Binder substitutions against a Bacillus ImmA/IrrE family metallo-endopeptidase

The binder covers two neighboring parts of this Bacillus ImmA/IrrE family metallo-endopeptidase: a set of strands and loops where hydrophobic side chains lie among arginines, and a largely hydrophobic helical patch. All structures here are models, and their implied effects on binding are estimates that have not been tested by experiment.

Target sequence: MQHYKLSYLEEEIQKFYETIGITHPSQLDRDVFAENLDIRIHYLQMESRRYSRDNVHSIILDSRLERREQWADFGHELKHILHHVGDQTRMSNLFKELQERQANNFMYHFCVPTFMLLKVDFPELRSAAIEYVADLFKVTCEFAAKRLEIFERNLNNQRFHRRLAKRIQSNGGIAV

Starting binder, a 75-residue minibinder: MSLFKYTQKEFHNPIEGIIYSLEIAIDLLKEKIEELKEAIKNGASEEEIEKIRSEIKGLKISIKSIIERLKEKLQ

A model of the two together, with the target as the first chain:
Amino acid sequence: MQHYKLSYLEEEIQKFYETIGITHPSQLDRDVFAENLDIRIHYLQMESRRYSRDNVHSIILDSRLERREQWADFGHELKHILHHVGDQTRMSNLFKELQERQANNFMYHFCVPTFMLLKVDFPELRSAAIEYVADLFKVTCEFAAKRLEIFERNLNNQRFHRRLAKRIQSNGGIAV
Amino acid sequence: MSLFKYTQKEFHNPIEGIIYSLEIAIDLLKEKIEELKEAIKNGASEEEIEKIRSEIKGLKISIKSIIERLKEKLQ
């Protein structure tokens, strides 16, 4: 879709992906991302999290999870590493909830990048499109469904704002 | 702010990397043991306590696996 305007997050993800030579979903490999970000991956039987010591950053991935779930967890925990400026364990519950929502939003855009999604020929049936995206980007169907919902919402918002701007410019003000 | 710029180098020695993984797993095990103590002290649900115990067991298994990897590299 050549009319989709990338957000700052979407542009930064595209730039990073292109810098490391990953431009197609078939090239997705979390070890390549970790190496290029100087992040260590550890597989332990515990809930996924970040861990940092002596300026060495690690992502713990839960070894009990399936590969597709681990990929989503990688994207989620990566945001915490990239955004971590201070001791966030001392924040209020409200700020912790905000950070988790931001990490989830990053996860959806990092694991299924918009610049790749824009090149996909979607099946007409929504359930088929969800399965297609899930298989292509190695995410769960639940993840793919949510990612497509976010994508469609952003696209519709952009189309609405362009149409509103044209009506205001054409009418010189509010039309009745 | 650049989301993807950093300058830290990671360990290059494979044995040092394995030792670091072991140190992390031990630190996390200690953290989970303290978490279990707090959960019991605060009257947490049996479900929450069992979840923490399951992770402690999982960390012990992970540590054993890391030690076996280290032994293989020292041959």

The binder's helix 1 lies against target H42, L44, Y51 and R53, while helix 2 meets target L44, Q45 and M46. Its N-terminal loop reaches the helical patch around target F16 and L82. Substitutions are always in the binder, and each mutant is built from and compared with the best design so far.

1. G58L adds a branched side chain to helix 2, where the glycine only grazes target Q45. The mutant is predicted to bind worse. L58 rests against Q45, but binder E55 loses its packing with target M46 and its hydrogen bond to the target E47 backbone. Leucine may be too large and nonpolar for this polar edge.

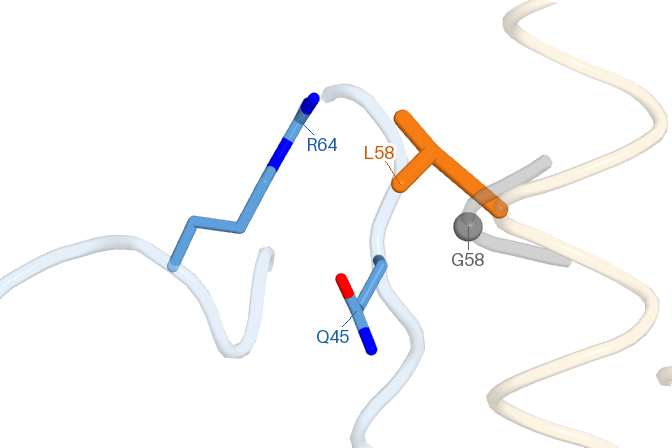
G58L beside target Q45 and R64, with the old side chain gray, the new one orange and target residues blue. These views use one predicted model apiece and draw its polar contacts as dashes; the text follows the consensus of the predictions, so the two can differ.

2. Y20R+I66V replaces a helix 1 tyrosine lying against target V56 and a helix 2 isoleucine that brushes target L44. Predicted binding is about the same, and the pair is not kept. R20 packs against target H42 but approaches the like charge of target R40, while V66 makes no lasting contact. The new packing and the repulsion may offset each other.

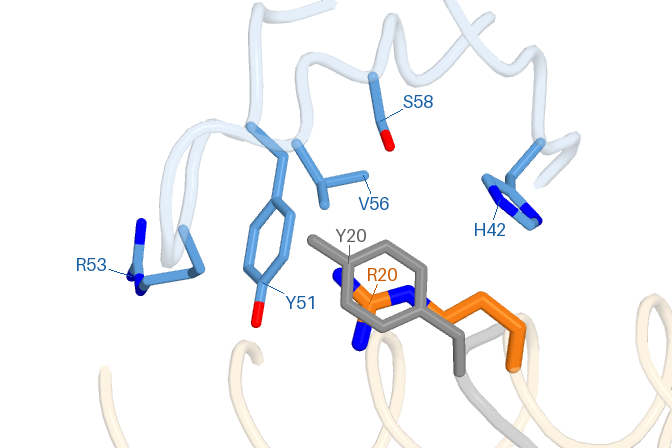
Y20R with target H42, Y51, R53 and V56.

3. Y6Q+I24W changes a loop tyrosine that touches target D38 and a helix 1 isoleucine seated against target H42 and Y51. This pair is expected to reduce affinity greatly, and the model cannot place the binder reliably. Tryptophan could overcrowd the space between helix and strands, although Y6Q may also contribute.

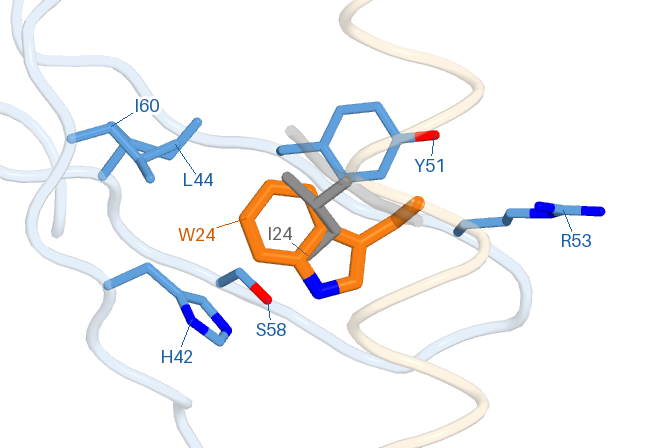
I24W among target H42, L44, Y51 and I60.

4. G58D puts an acid at the glycine that skims target Q45. Little change in affinity is expected, so the starting design stays. D58 packs against Q45 and forms a salt bridge with target R64. The binder also shifts, and its F4 loses contact with target E12, I13 and F110, which may cancel the benefit of the charge pair.

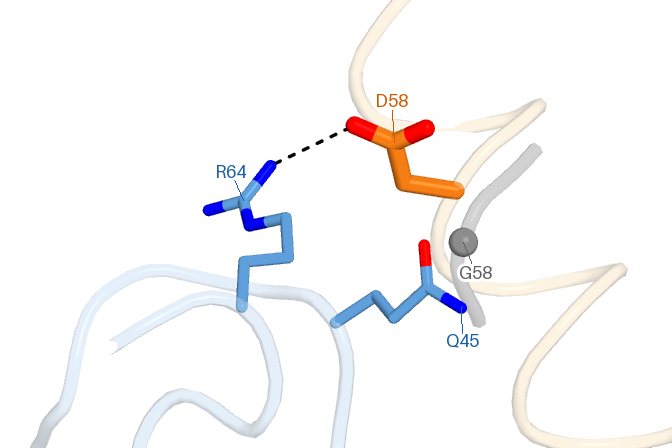
G58D with target Q45 and R64.

5. Y6W+E10W alters two loop residues: Y6 packs against target D38, and E10 has no persistent target contact. The mutant is predicted to bind worse. W10 lies against target R40, but W6 hardly reaches D38. Weaker packing at position 6 or the loss of an acid near an arginine could be responsible, and the pair does not separate them.

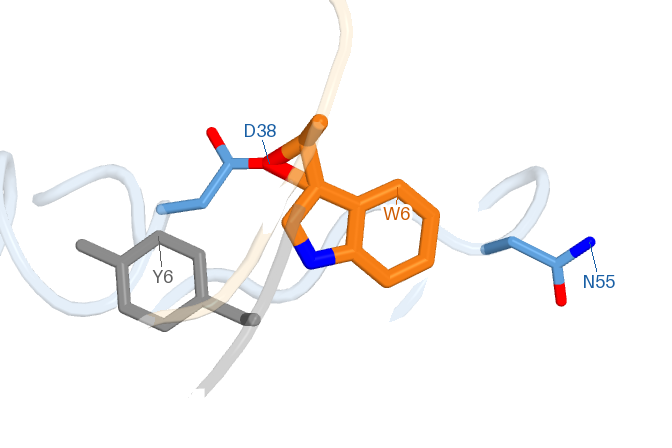
Y6W near target D38 and N55, with the old binder overlaid on the new pose.

6. F4Y+L59V changes two hydrophobic contacts. Loop residue F4 nestles among target E12, I13, F16, L37, L82, F106 and F110, and L59 in helix 2 rests on target L44 and M46. Predicted affinity is essentially unchanged, and neither substitution is retained. Y4 has no stable target contact, and V59 keeps only M46. That so much packing disappears at no evident cost suggests the loop's hold on the helical patch is dispensable in this model.

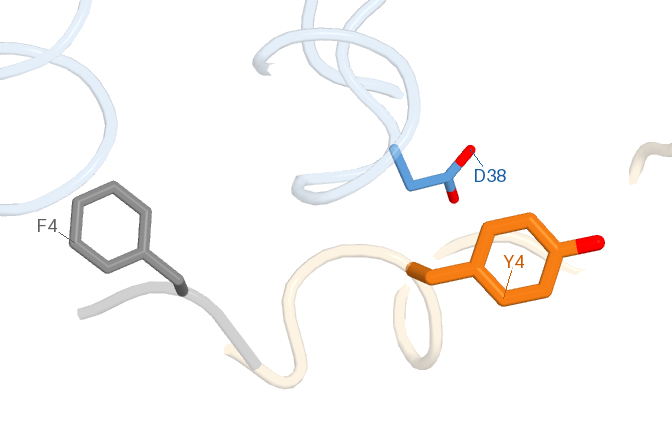
F4Y near target D38, with the old binder overlaid on the new pose.

7. F4V+I24K shrinks the phenylalanine in the target's helical patch and puts a charge on the residue facing target H42 and Y51. The mutant is predicted to bind far worse, with no dependable pose. Because mutant 6 tolerates losing the F4 contacts, suspicion falls on K24, which would bring a positive charge into a packed site near target arginines. Neither substitution is tested alone.

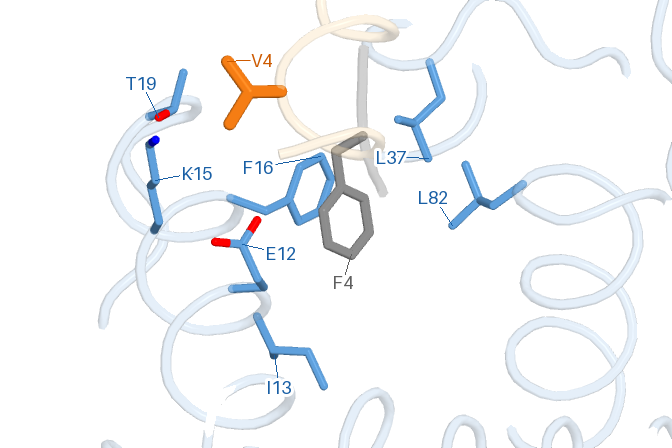
F4V with target E12, I13, F16, L37 and L82.

8. S62F replaces a helix 2 serine that touches target L44 and hydrogen-bonds to the target Q45 backbone. The substitution is expected to reduce affinity. F62 still meets L44 but cannot make the hydrogen bond, and binder S21 and I24 both lose target H42. The ring probably disturbs the seating of helix 1, a cost that new contacts in the binder's loop do not repay.

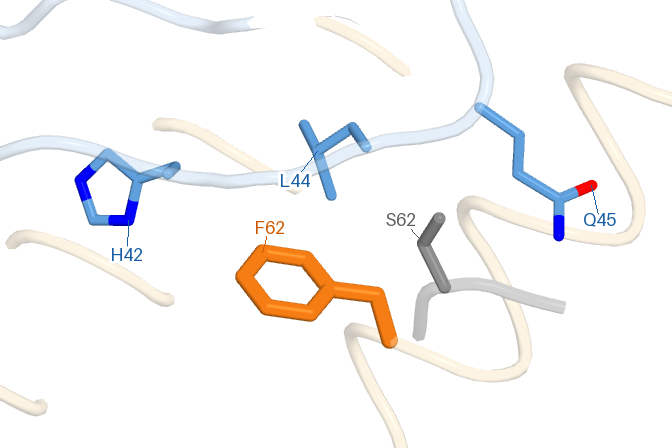
S62F with target H42, L44 and Q45.

9. E23R+L59F reverses a helix 1 charge paired with target R53 and enlarges the leucine on target L44 and M46. A large drop in affinity is predicted, and the binder's placement becomes uncertain. Repulsion from R53 and crowding by the phenylalanine are both plausible causes.

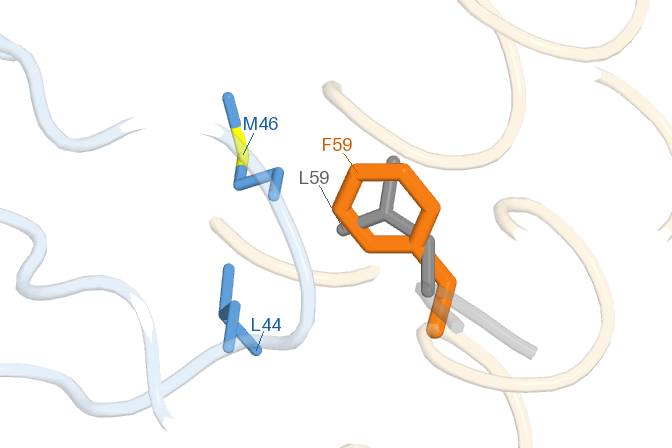
L59F with target L44 and M46.

10. M1L+S21Y changes the first residue, whose backbone hydrogen-bonds to target Y8, and a helix 1 serine hydrogen-bonded to target H42. The mutant is predicted to bind worse. L1 packs against target E12 and F16, while binder F4 loses part of its patch. Y21 lies against target H42 and L44 and bonds to the target Y43 backbone. These additions may not make up for the lost hydrogen bond to H42.

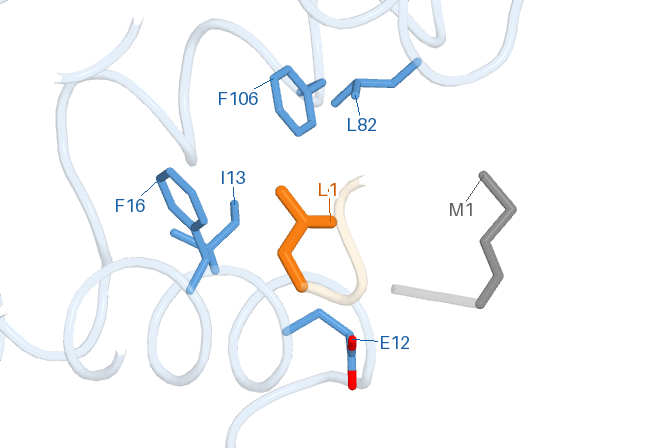
M1L with target E12, I13, F16 and L82, with the old binder overlaid on the new pose.

11. L28N+E31D alters helix 1, where L28 packs against target M46, R49 and I60 and E31 forms a salt bridge with R49. Together they are expected to reduce affinity. N28 keeps M46 and hydrogen-bonds to R49 but loses I60, and the shorter D31 makes no steady contact. Poorer hydrophobic packing, the missing salt bridge or both could account for this.

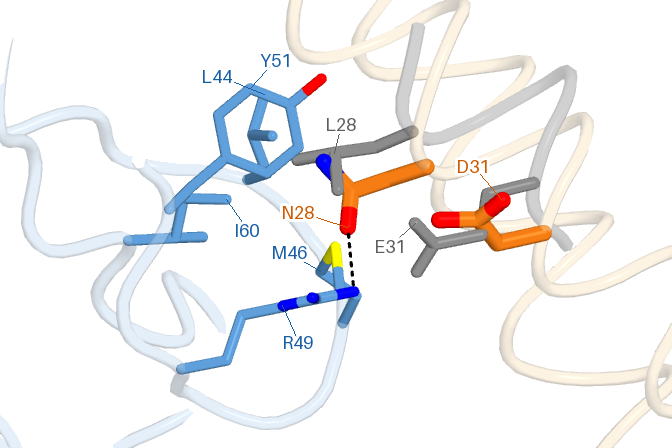
L28N+E31D with target M46, R49, Y51 and I60.

12. L59D places an acid where leucine covers target L44 and M46. This mutant is predicted to bind much worse, and no trustworthy pose emerges. Aspartate would probably give up water against these nonpolar side chains with little in return.

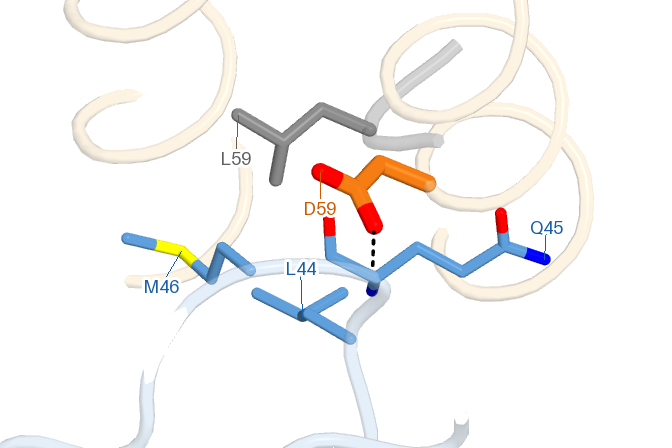
L59D with target L44, Q45 and M46.

13. L59M offers target L44 and M46 a flexible, unbranched side chain in place of the same leucine. Predicted binding is worse. M59 touches only M46, and binder E55 no longer packs there. Valine also loses L44 in mutant 6 without a net penalty, so that loss is an incomplete explanation. A compact, branched shape may suit this site better.

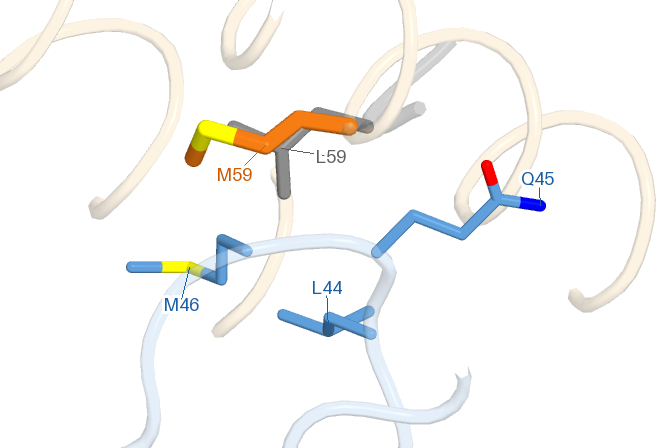
L59M with target L44, Q45 and M46.

14. E31S removes the helix 1 glutamate that pairs with target R49. Affinity is expected to stay about level, and the substitution is not adopted. S31 has no lasting target contact, so the salt bridge seems to add little. This points toward L28N as the costly part of mutant 11, although serine and aspartate need not behave alike.

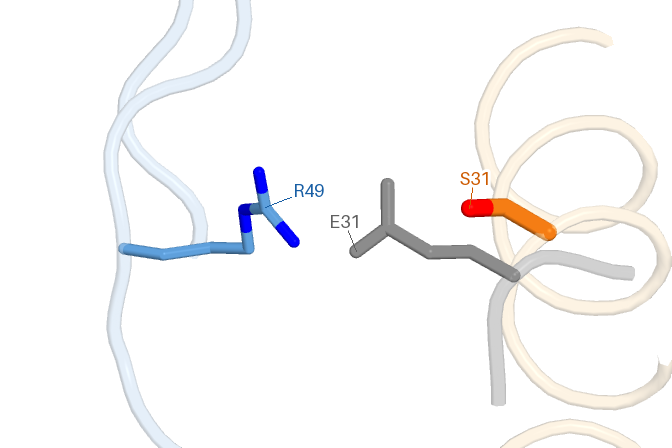
E31S with target R49.

15. I24V+G58A trims the isoleucine against target H42 and Y51 and adds a methyl group at the glycine bordering target Q45. The mutant is predicted to bind better and becomes the best design so far. V24 keeps both partners, and A58 packs against Q45. Binder Y20 gains H42 and binder L28 gains Y51, though both contacts also appear in poorer mutants. Binder E55 loses contacts as in mutant 1, so that loss need not be harmful. Valine may fit more comfortably and alanine may steady helix 2, but neither can be credited alone.

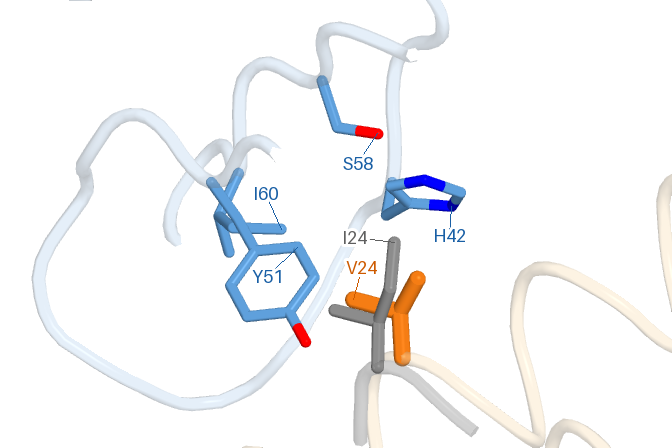
I24V with target H42, Y51, S58 and I60.

16. Y20W enlarges the tyrosine, which now lies against target R40, H42 and V56. The substitution is expected to reduce affinity. W20 keeps R40 and H42, hydrogen-bonds to H42 and reaches target R53, but leaves V56. The contacts do not explain the decline well, since mutant 2 also loses V56 with no net cost.

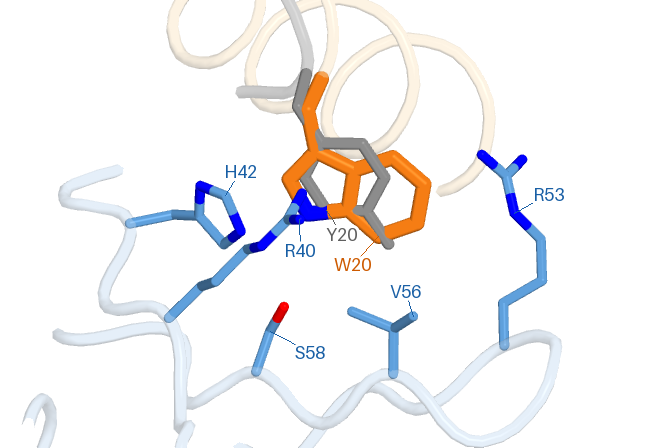
Y20W with target R40, H42, R53 and V56.

17. S21E+V24I replaces the serine hydrogen-bonded to target H42 and restores isoleucine against target H42 and Y51. Predicted binding is far worse. E21 touches H42 without the hydrogen bond, I24 keeps both partners, and binder Y20 loses H42. The starting design accommodates isoleucine, so a longer, charged residue at 21 is the likelier main cause, although the reversal at 24 may add to it.

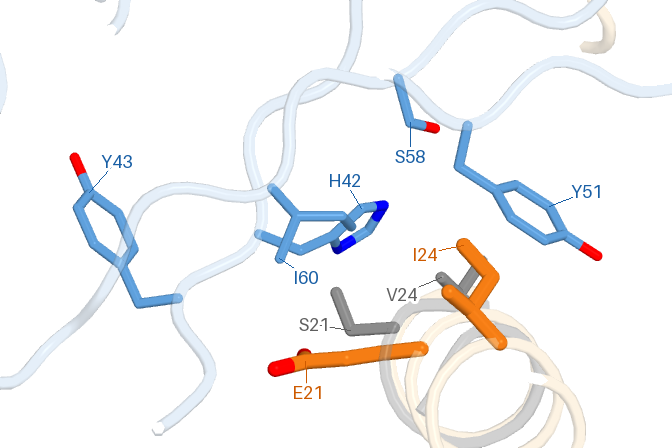
S21E+V24I with target H42, Y43, Y51 and I60.

18. F11L changes a loop phenylalanine that has no steady target contact in the best design so far. The substitution is expected to enhance affinity and is carried forward. L11 makes no lasting contact either, but binder E16 gains a salt bridge with target R40. The effect appears indirect, perhaps through a loop arrangement that lets this charge pair form.

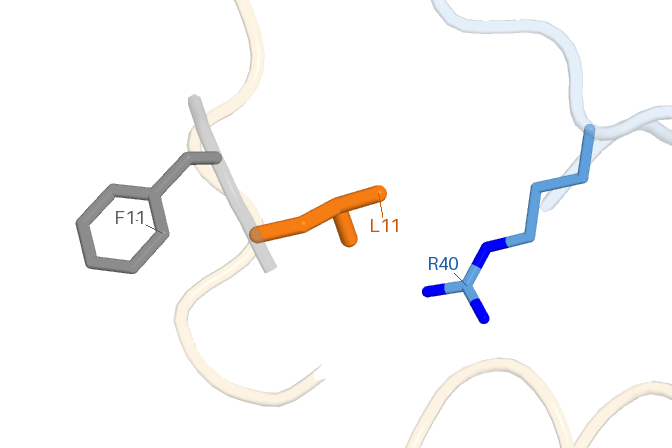
F11L with target R40.

The best design overall carries F11L+I24V+G58A. It is predicted to bind far better than the starting design, and its interface is modeled with confidence.

Final sequence: MSLFKYTQKELHNPIEGIIYSLEVAIDLLKEKIEELKEAIKNGASEEEIEKIRSEIKALKISIKSIIERLKEKLQ

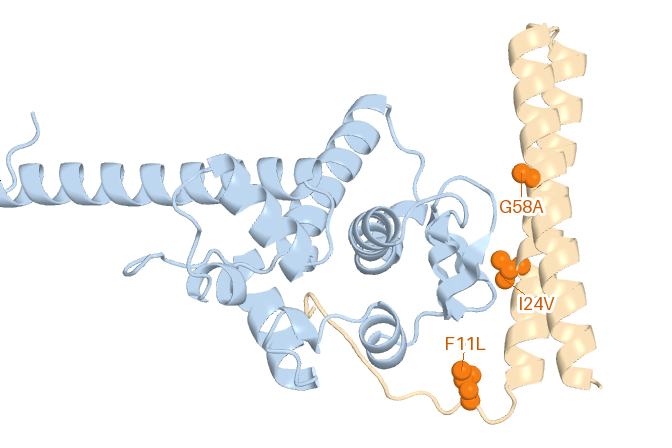
The final complex, with the target pale blue, the binder pale orange and side chains that differ from the start as orange spheres.

The predictions favor a close fit of modest side chains against the target's strands and adjoining loop. On binder helix 1, they favor serine at 21 to hydrogen-bond with target H42, a small branched hydrophobe at 24 against target H42 and Y51, and leucine at 28 against target M46, R49, Y51 and I60. Much of this evidence comes from paired substitutions. At 20, tyrosine is preferred to tryptophan. On helix 2, the favored residues are leucine at 59 over target L44, serine at 62 to bond with the target Q45 backbone, and alanine at 58, tested only alongside V24.

Binder acids at 16, 27 and 31 pair with target R40, R53 and R49 in the final model, although the last pairing appears optional. In the binder's loop, leucine is favored over phenylalanine at 11, while F4 fills the helical patch without appearing essential. The predictions argue most directly against a charge or methionine at 59, leucine at 58 and an aromatic ring at 62, and more tentatively against bulk or charge at 21 and 24.